Nanobody design against a MaoC-like domain-containing protein

The target was a MaoC-like domain-containing protein, or possibly one domain of it, and the binder was a 126-residue nanobody.

Target sequence: MIEQKVLFREEQIAAYARASGDMNPIHLDAKFAQSVGLPGLIAHGMLQMSMAAIVAAKAAGGAKRLRKLSVRFAGMVEPGDTVTFTADEVAEGKLQIKAVNQHGDVIIGKGAAEFVTGRGA

Starting nanobody: EVQLVESGGGLVQPGGSLRLSCAASGRTSSIRDMAWYRQAPGKGRELVAGIFLFGIIEYADSVKGRFTISRDNAKNTLYLQMNSLRPEDTAVYYCAAEEWRLDPDIYEVTPEDEYWGQGTLVTVSS

Here is the predicted structure of the unmutated complex.
């Protein structure tokens, strides 16, 4: 089992927005996000998926071994949240991915990854 | 389809430096992994360094601290800066790239086609 804790800061979310080109104001402007029914600005789903990929790559023994990654979000991540991402091998070459915030709220409840076992691919 | 062309190989003395380039051309928009592999005579092909899905960077233990991988996304070019070269680094260096299908609506990513260059020879010898 591999575990990684990530503190999501507003400046990191803004840096991801610039790097990815996803400048939707729900990720950058808390008042705008609230105006459209969100609790405040929220982290990108794809930013969170990148964190899932990091923990999956570690559990797989290397990023080159990954053959599939999928996640299902059950919650939102706001600036100031600490999210614990976990990867657990539940069968040969198959990982279960989960993410839970500092309050025990489920962020990713149904995540999965596959990887090539052994050295070869 | 994608073509990969390596350049920058050559003969260098121990302790020297070389910079390898891998230019990707064609339909490159789905390339998510790019990596350098090497194969010495009589040995298997091994990963040297790679930039993988979501920007994850990995190096072989034997090259850590001496080699630096980088990518210019605007030029679709992968680089390998090789410093403090040793005779055991002598090999044909291959560029490899892998496409991934990323579906951001359902948060799923799966591999697709893989491409290899023809290689560039690096010889480290006094």
């Amino acid at each position: 089992m591999i575990e990684q804790k990530v503190l999501f800061r507003e400046e990191q979310i803004a840096a991801y927005a610039r790097a990815s080109g996803d400048m939707n104001p729900i990720h950058l402007d808390a008042k705008f996000a609230q105006s459209v029914g969100l609790p405040g600005l929220i982290a990108h789903g794809m930013l969170q998926m990148s964190m899932a990929a990091i923990v999956a790559a570690k559990a797989a023994g290397g990023a080159k071994r990954l053959r599939k990654l999928s996640v299902r979000f059950a919650g939102m991540v706001e600036p100031g949240d600490t999210v614990t991402f976990t990867a657990d091998e539940v069968a040969e070459g198959k990982l279960q991915i989960k993410a839970v915030n500092q309050h025990g709220d489920v962020i990713i409840g149904k995540g999965a990854a596959e990887f090539v076992t052994g050295r070869g691919a | 389809e994608v073509q990969l062309v390596e350049s920058g190989g050559g003969l260098v003395q121990p302790g020297g430096s070389l910079r390898l380039s891998c230019a990707a051309s064609g339909r490159t928009s789905s390339i998510r992994d790019m990596a350098w592999y090497r194969q010495a005579p009589g040995k298997g092909r091994e990963l040297v360094a790679g930039i993988f899905l979501f920007g994850i960077i990995e190096y072989a233990d034997s090259v850590k601290g001496r080699f630096t991988i980088s990518r210019d996304n605007a030029k679709n070019t992968l680089y390998l800066q090789m410093n403090s070269l040793r005779p055991e680094d002598t090999a044909v260096y291959y560029c490899a790239a892998e496409e991934w299908r990323l579906d951001p609506d359902i948060y799923e990513v799966t591999p697709e086609d893989e491409y290899w260059g023809q290689g560039t020879l690096v010889t480290v010898s006094s």

Numbering ran sequentially along each chain and followed no antibody scheme. The target site combined a largely nonpolar helical surface, including M46, M49, A53 and I54, a stretch from G62 to L66, and a strand from R67 to F73. Its K64, R67 and K68 supplied positive charge. All structures were computed, and each variant's outcome was inferred from its predicted interface, with nothing measured.

In the starting model, nanobody CDR2 lay against the helices, while CDR3 reached target M46 and M49 and paired with the strand through backbone hydrogen bonds. Each variant was made from the best design so far, called the working design.

1. Due to F52M and P104L, the predicted interaction was undermined. Binder M52 lay against target A63 and K64, as the phenylalanine had, and L104 pressed on target M46, which proline had only grazed. Target K64 gained salt bridges to binder D33 and E98 but lost its contact with framework L47. The added contacts thus brought no net benefit, perhaps because a flexible methionine replaced a flat ring poorly.

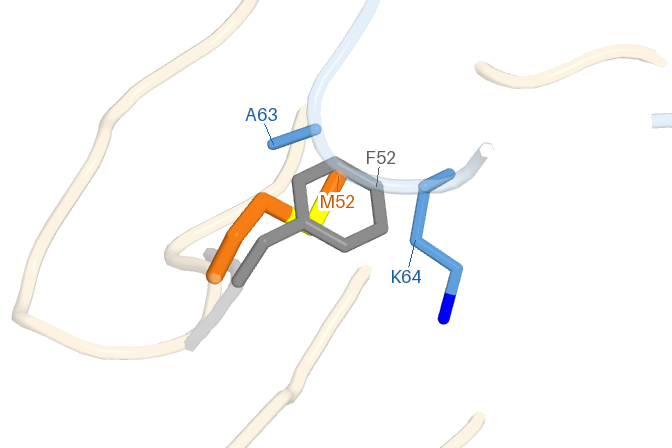
F52M beside target A63 and K64, with the old side chain gray, the new one orange and target residues blue. The close-ups each come from a single predicted structure, whose polar contacts are dashed; the text follows the consensus of the predictions, so the two can differ.

2. Relative to the working design, the variant with E58G and E98W probably bound far worse. Binder E58 had touched target G62 and A63 and hydrogen-bonded to the A63 backbone, while E98 had formed a salt bridge with target R67. The new complex could not be modelled reliably. Removing acidic groups beside a basic surface was a plausible cause, as was the bulk of tryptophan.

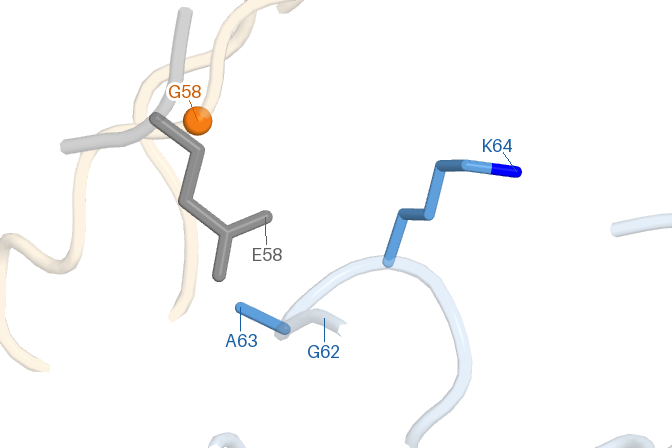
E58G with target G62, A63 and K64.

3. E58Q with W100Q amounted to a downgrade in predicted binding. Binder Q58 hydrogen-bonded to the backbone of target K64 as well as A63, but no longer packed against A63. Q100 gave up the tryptophan's contacts with target L66 and R67. Binder E108 also lost target K68, and V109 lost target M49, suggesting that the large ring had helped to seat CDR3.

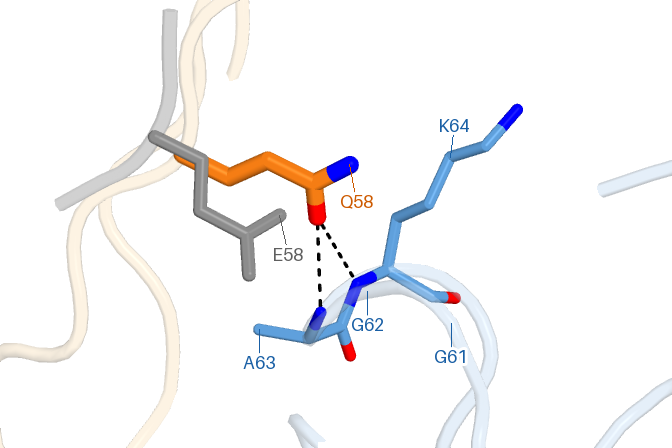
E58Q beside target residues G61 to K64.

4. E58D, R101E and V109I together appeared beneficial to predicted binding, and this variant became the working design. The shorter binder D58 kept the hydrogen bond to the target A63 backbone while shedding the glutamate's packing. I109, like valine, touched target M49 and L69 and paired with the L69 backbone. Position 101 made no lasting contact before or after. Isoleucine may have filled the nonpolar space better, and the charge reversal may have suited the basic site, but no mutation was tested alone.

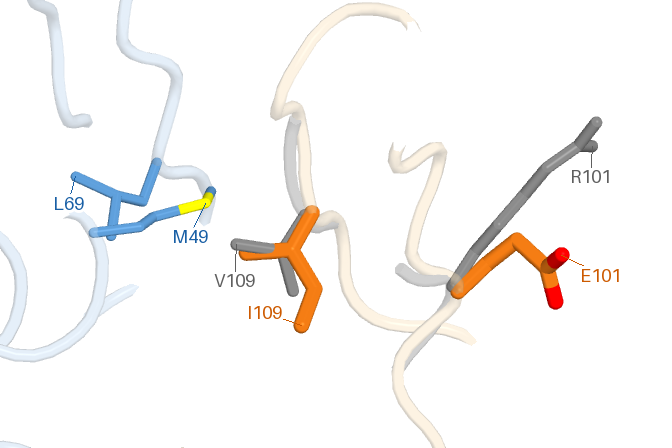
V109I and R101E, shown with target M49 and L69.

5. As for I56V and Y107F, the nanobody was predicted to bind much more loosely. Binder V56 retained target I54 and A63 but no longer reached A53. F107 kept the tyrosine's contacts with target G45, M46, M49, V71 and F73, including the backbone hydrogen bond to V71. The smaller residue at 56 may have left a gap, whereas any cost of losing the tyrosine hydroxyl was invisible in the contacts.

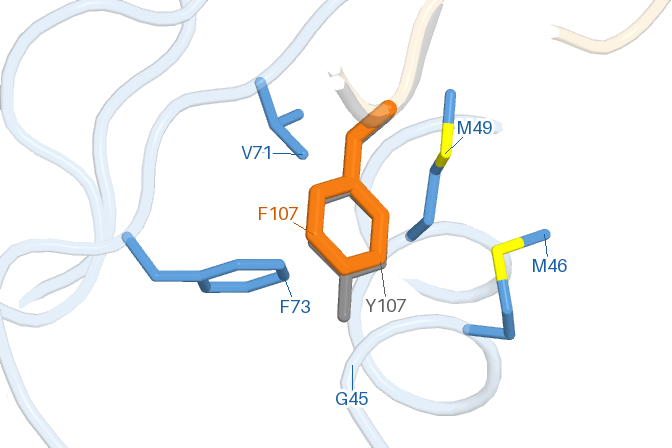
Y107F among target G45, M46, M49, V71 and F73.

6. When L102K and Y107F were introduced, the computed verdict for binding was severe impairment. Binder L102 and Y107 had both rested on target M46, and the variant had no dependable placement. Because F107 had kept its contacts in the previous variant, suspicion fell on lysine, whose charge would be costly to bury against methionine.

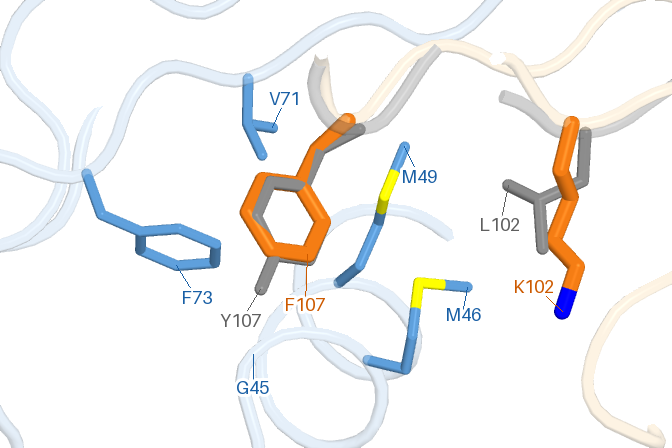
Y107F and L102K near target M46, M49, V71 and F73.

7. Due to I106F and Y107F, the modelled interaction was weakened. Binder residue 106 only brushed target V71 in either form, and F107 preserved the tyrosine's contacts, so the contacts did not explain the decline. Every variant carrying Y107F had fared poorly, which hinted that the hydroxyl mattered, although another mutation always accompanied it.

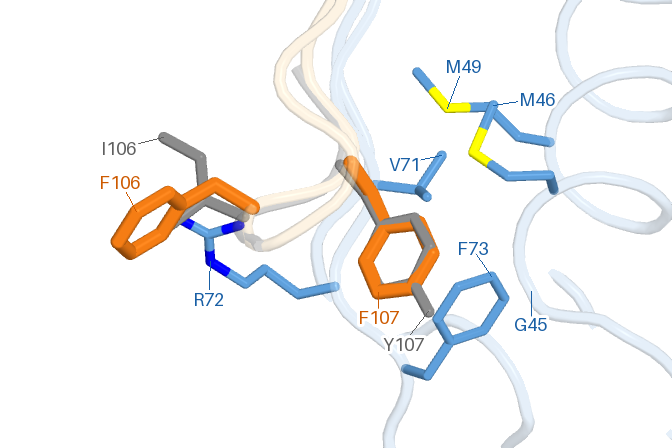
Y107F and I106F near target M46, M49 and V71 to F73.

8. Compared with the working design, the F54Y and I109A variant was expected to bind worse. Binder Y54 stayed on target M46, S50 and A53 but lost M49. A109 kept its backbone bond to target L69 yet no longer packed against L69 or M49. Binder P104 replaced L102 against target M46, and E108 lost target K68. Backbone pairing apparently could not make up for poorer nonpolar cover around M49.

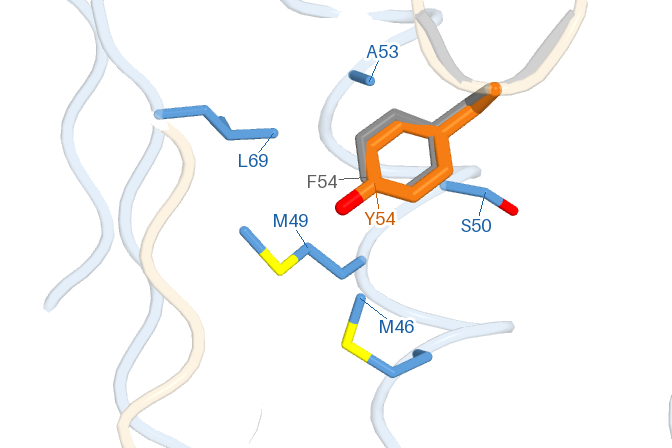
F54Y with target M46, M49, S50, A53 and L69.

9. F52W with L102I represented a large downgrade in predicted binding. Binder F52 had lain against target A63 and K64, and L102 against target M46, but no trustworthy arrangement emerged for their replacements. Both mutations preserved hydrophobic character, so the larger ring or the shifted branch point may have been the wrong shape.

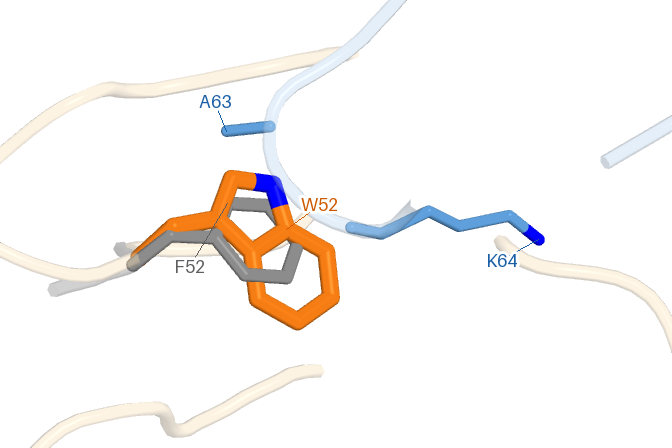
F52W next to target A63 and K64.

10. F52T and I56L appeared highly detrimental to modelled binding. Binder F52 and I56 had met at target A63, with I56 also covering target A53 and I54. The variant's position was too uncertain to assign contacts. Threonine offered much less surface than a ring, and leucine branched differently from isoleucine, so either could have spoiled the fit of CDR2.

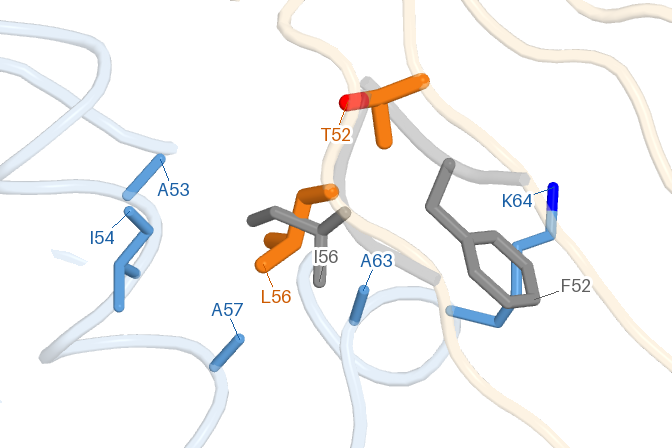
I56L and F52T beside target A53, I54, A57, A63 and K64.

11. In the case of I56T and D58N, the nanobody was expected to hold the target far more loosely, and it could not be placed with confidence. Threonine put a hydroxyl where binder I56 had met nonpolar target A53, I54 and A63. Asparagine removed the charge of D58, which had hydrogen-bonded to the target A63 backbone. An unsatisfied polar group or a weaker hydrogen bond could have been responsible.

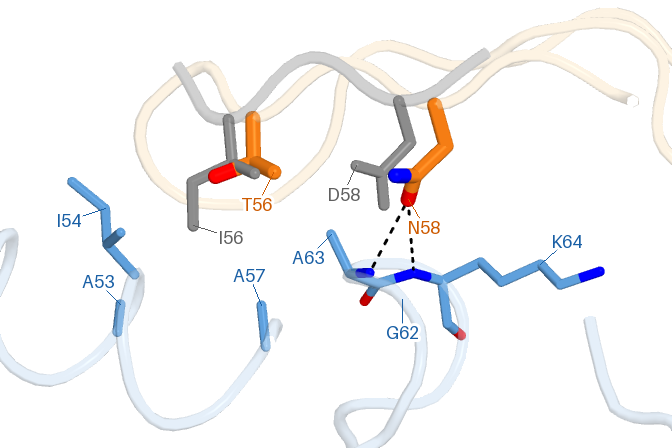
I56T and D58N with target A53, I54, A57 and G62 to K64.

12. Once I106T and P111K were introduced, the predicted verdict for binding was improvement, and both entered the working design. Binder T106, like isoleucine, scarcely reached target V71. K111 kept the proline's packing against target R67 and added a backbone-to-backbone hydrogen bond with it, plus hydrogen bonds to the backbone of target K64 and L66. Proline lacks an amide hydrogen, so replacing it plausibly extended the strand pairing. The gain came although binder E98 lost its salt bridge to R67 and T110 eased off target K68.

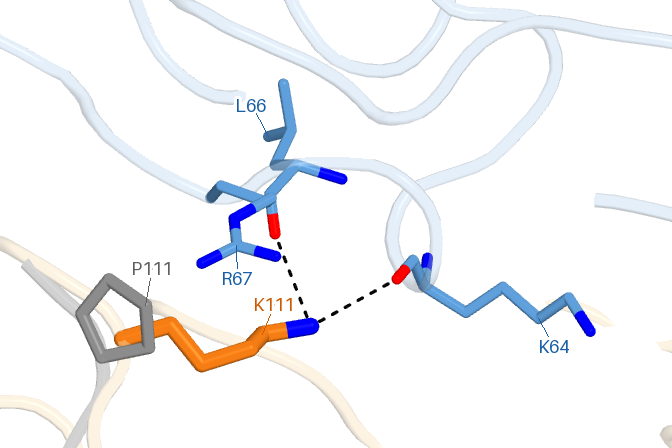
P111K alongside target K64, L66 and R67.

13. Owing to L102P, I109L and T110V, the computed interaction was badly undermined. Binder P102 lost the leucine's hold on target M46. L109 retained target M49 and the backbone bond to L69, but stopped packing against L69. Binder V110 and W100 both settled against target K68, which seemingly failed to offset the lost hydrophobic contacts or any strain from proline.

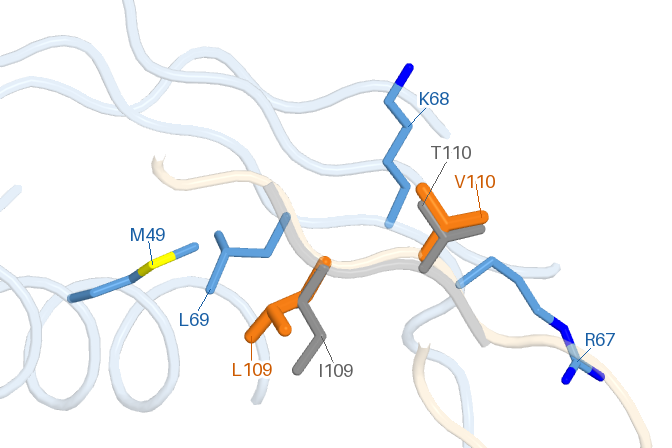
I109L and T110V with target M49, R67, K68 and L69.

14. Against the working design, the variant with I109V and K111P was predicted to bind far worse. Both mutations restored starting residues. Binder V109 had the same partners as isoleucine, whereas P111 still touched target R67 but lost the hydrogen bonds to the target backbone. The salt bridge from binder E98 to R67 returned without rescuing the variant. This supported a role for the bonds at 111, though the smaller valine may also have contributed.

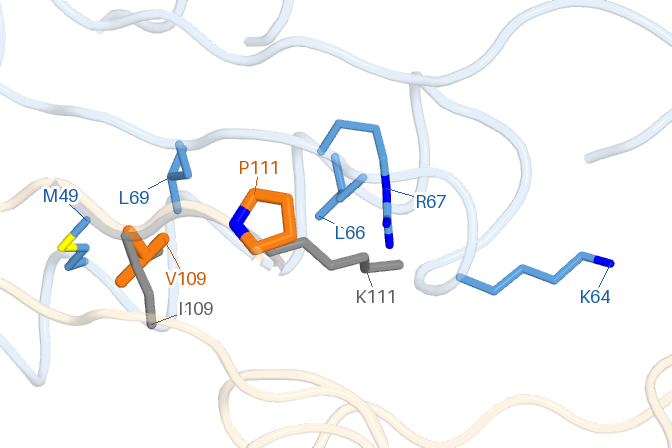
I109V and K111P with target M49, K64, L66, R67 and L69.

15. W100F with L102M counted as a downgrade in expected binding. Binder F100 only skimmed target L66 and R67, and M102 only skimmed target M46, where their predecessors had packed. Target K68 gained contact with binder T110 but lost E108, and binder K111 lost its bond to target K64. The smaller ring and more flexible chain probably supported CDR3 less well.

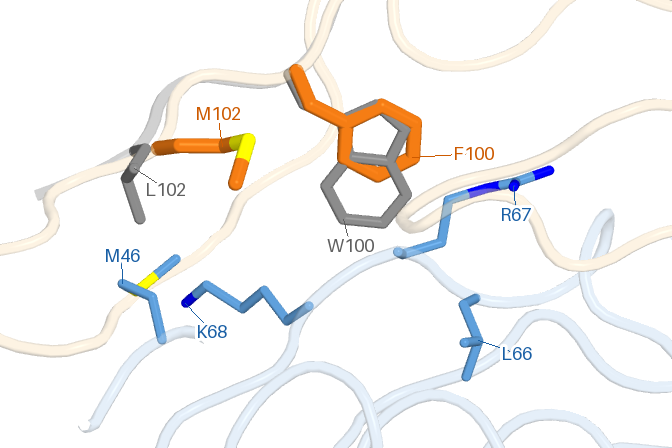
W100F and L102M near target M46, L66, R67 and K68.

16. D33S and D103N appeared beneficial to computed binding and were carried forward. Neither binder position had a persistent target contact before or after, and binder K111 lost its hydrogen bonds to target K64 and L66, so the contacts did not account for the gain. Removing the charges may have altered the conformations that the loops preferred.

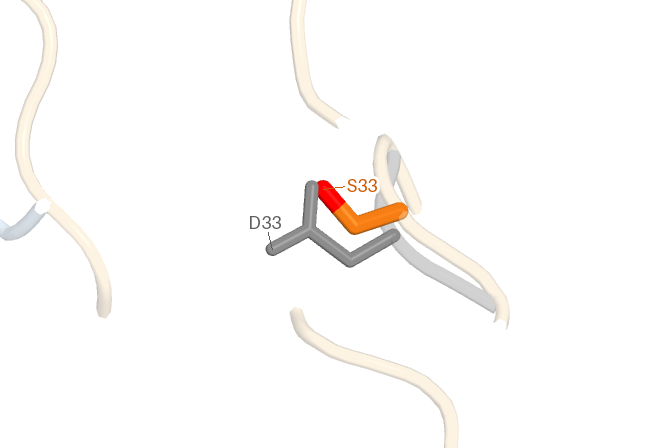
D33S, with no target residue near enough to be drawn.

This last variant was the best overall, with predicted binding far better than at the start. It carried D33S, E58D, R101E, D103N, I106T, V109I and P111K.

Final nanobody: EVQLVESGGGLVQPGGSLRLSCAASGRTSSIRSMAWYRQAPGKGRELVAGIFLFGIIDYADSVKGRFTISRDNAKNTLYLQMNSLRPEDTAVYYCAAEEWELNPDTYEITKEDEYWGQGTLVTVSS

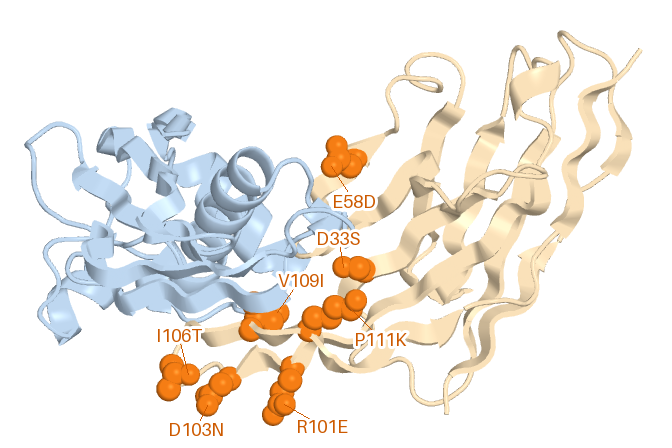
The final complex, with the target pale blue, the nanobody pale orange and side chains that differ from the start as orange spheres.

The predictions favored a CDR3 that paired with the target strand, joining the backbones of binder Y107, I109 and K111 to target V71, L69 and R67, respectively. They favored tyrosine at 107, isoleucine at 109 to cover target M49 and L69, and a backbone hydrogen donor at 111, where lysine served despite the like charge of R67 nearby. Binder W100 supplied a large ring against target L66 and R67, L102 covered target M46, and acidic E108 paired with target K68. In CDR2, the preferred residues were phenylalanines at 52 and 54 and isoleucine at 56 against the helices, with an acidic residue at 58 for the target A63 backbone.

Because mutations came in groups, these preferences remained inferences. The predictions disfavored variants that shrank, reshaped or added polarity to the favored hydrophobic side chains, swapped Y107 for phenylalanine, or put proline at 102 or 111, even when new contacts appeared elsewhere.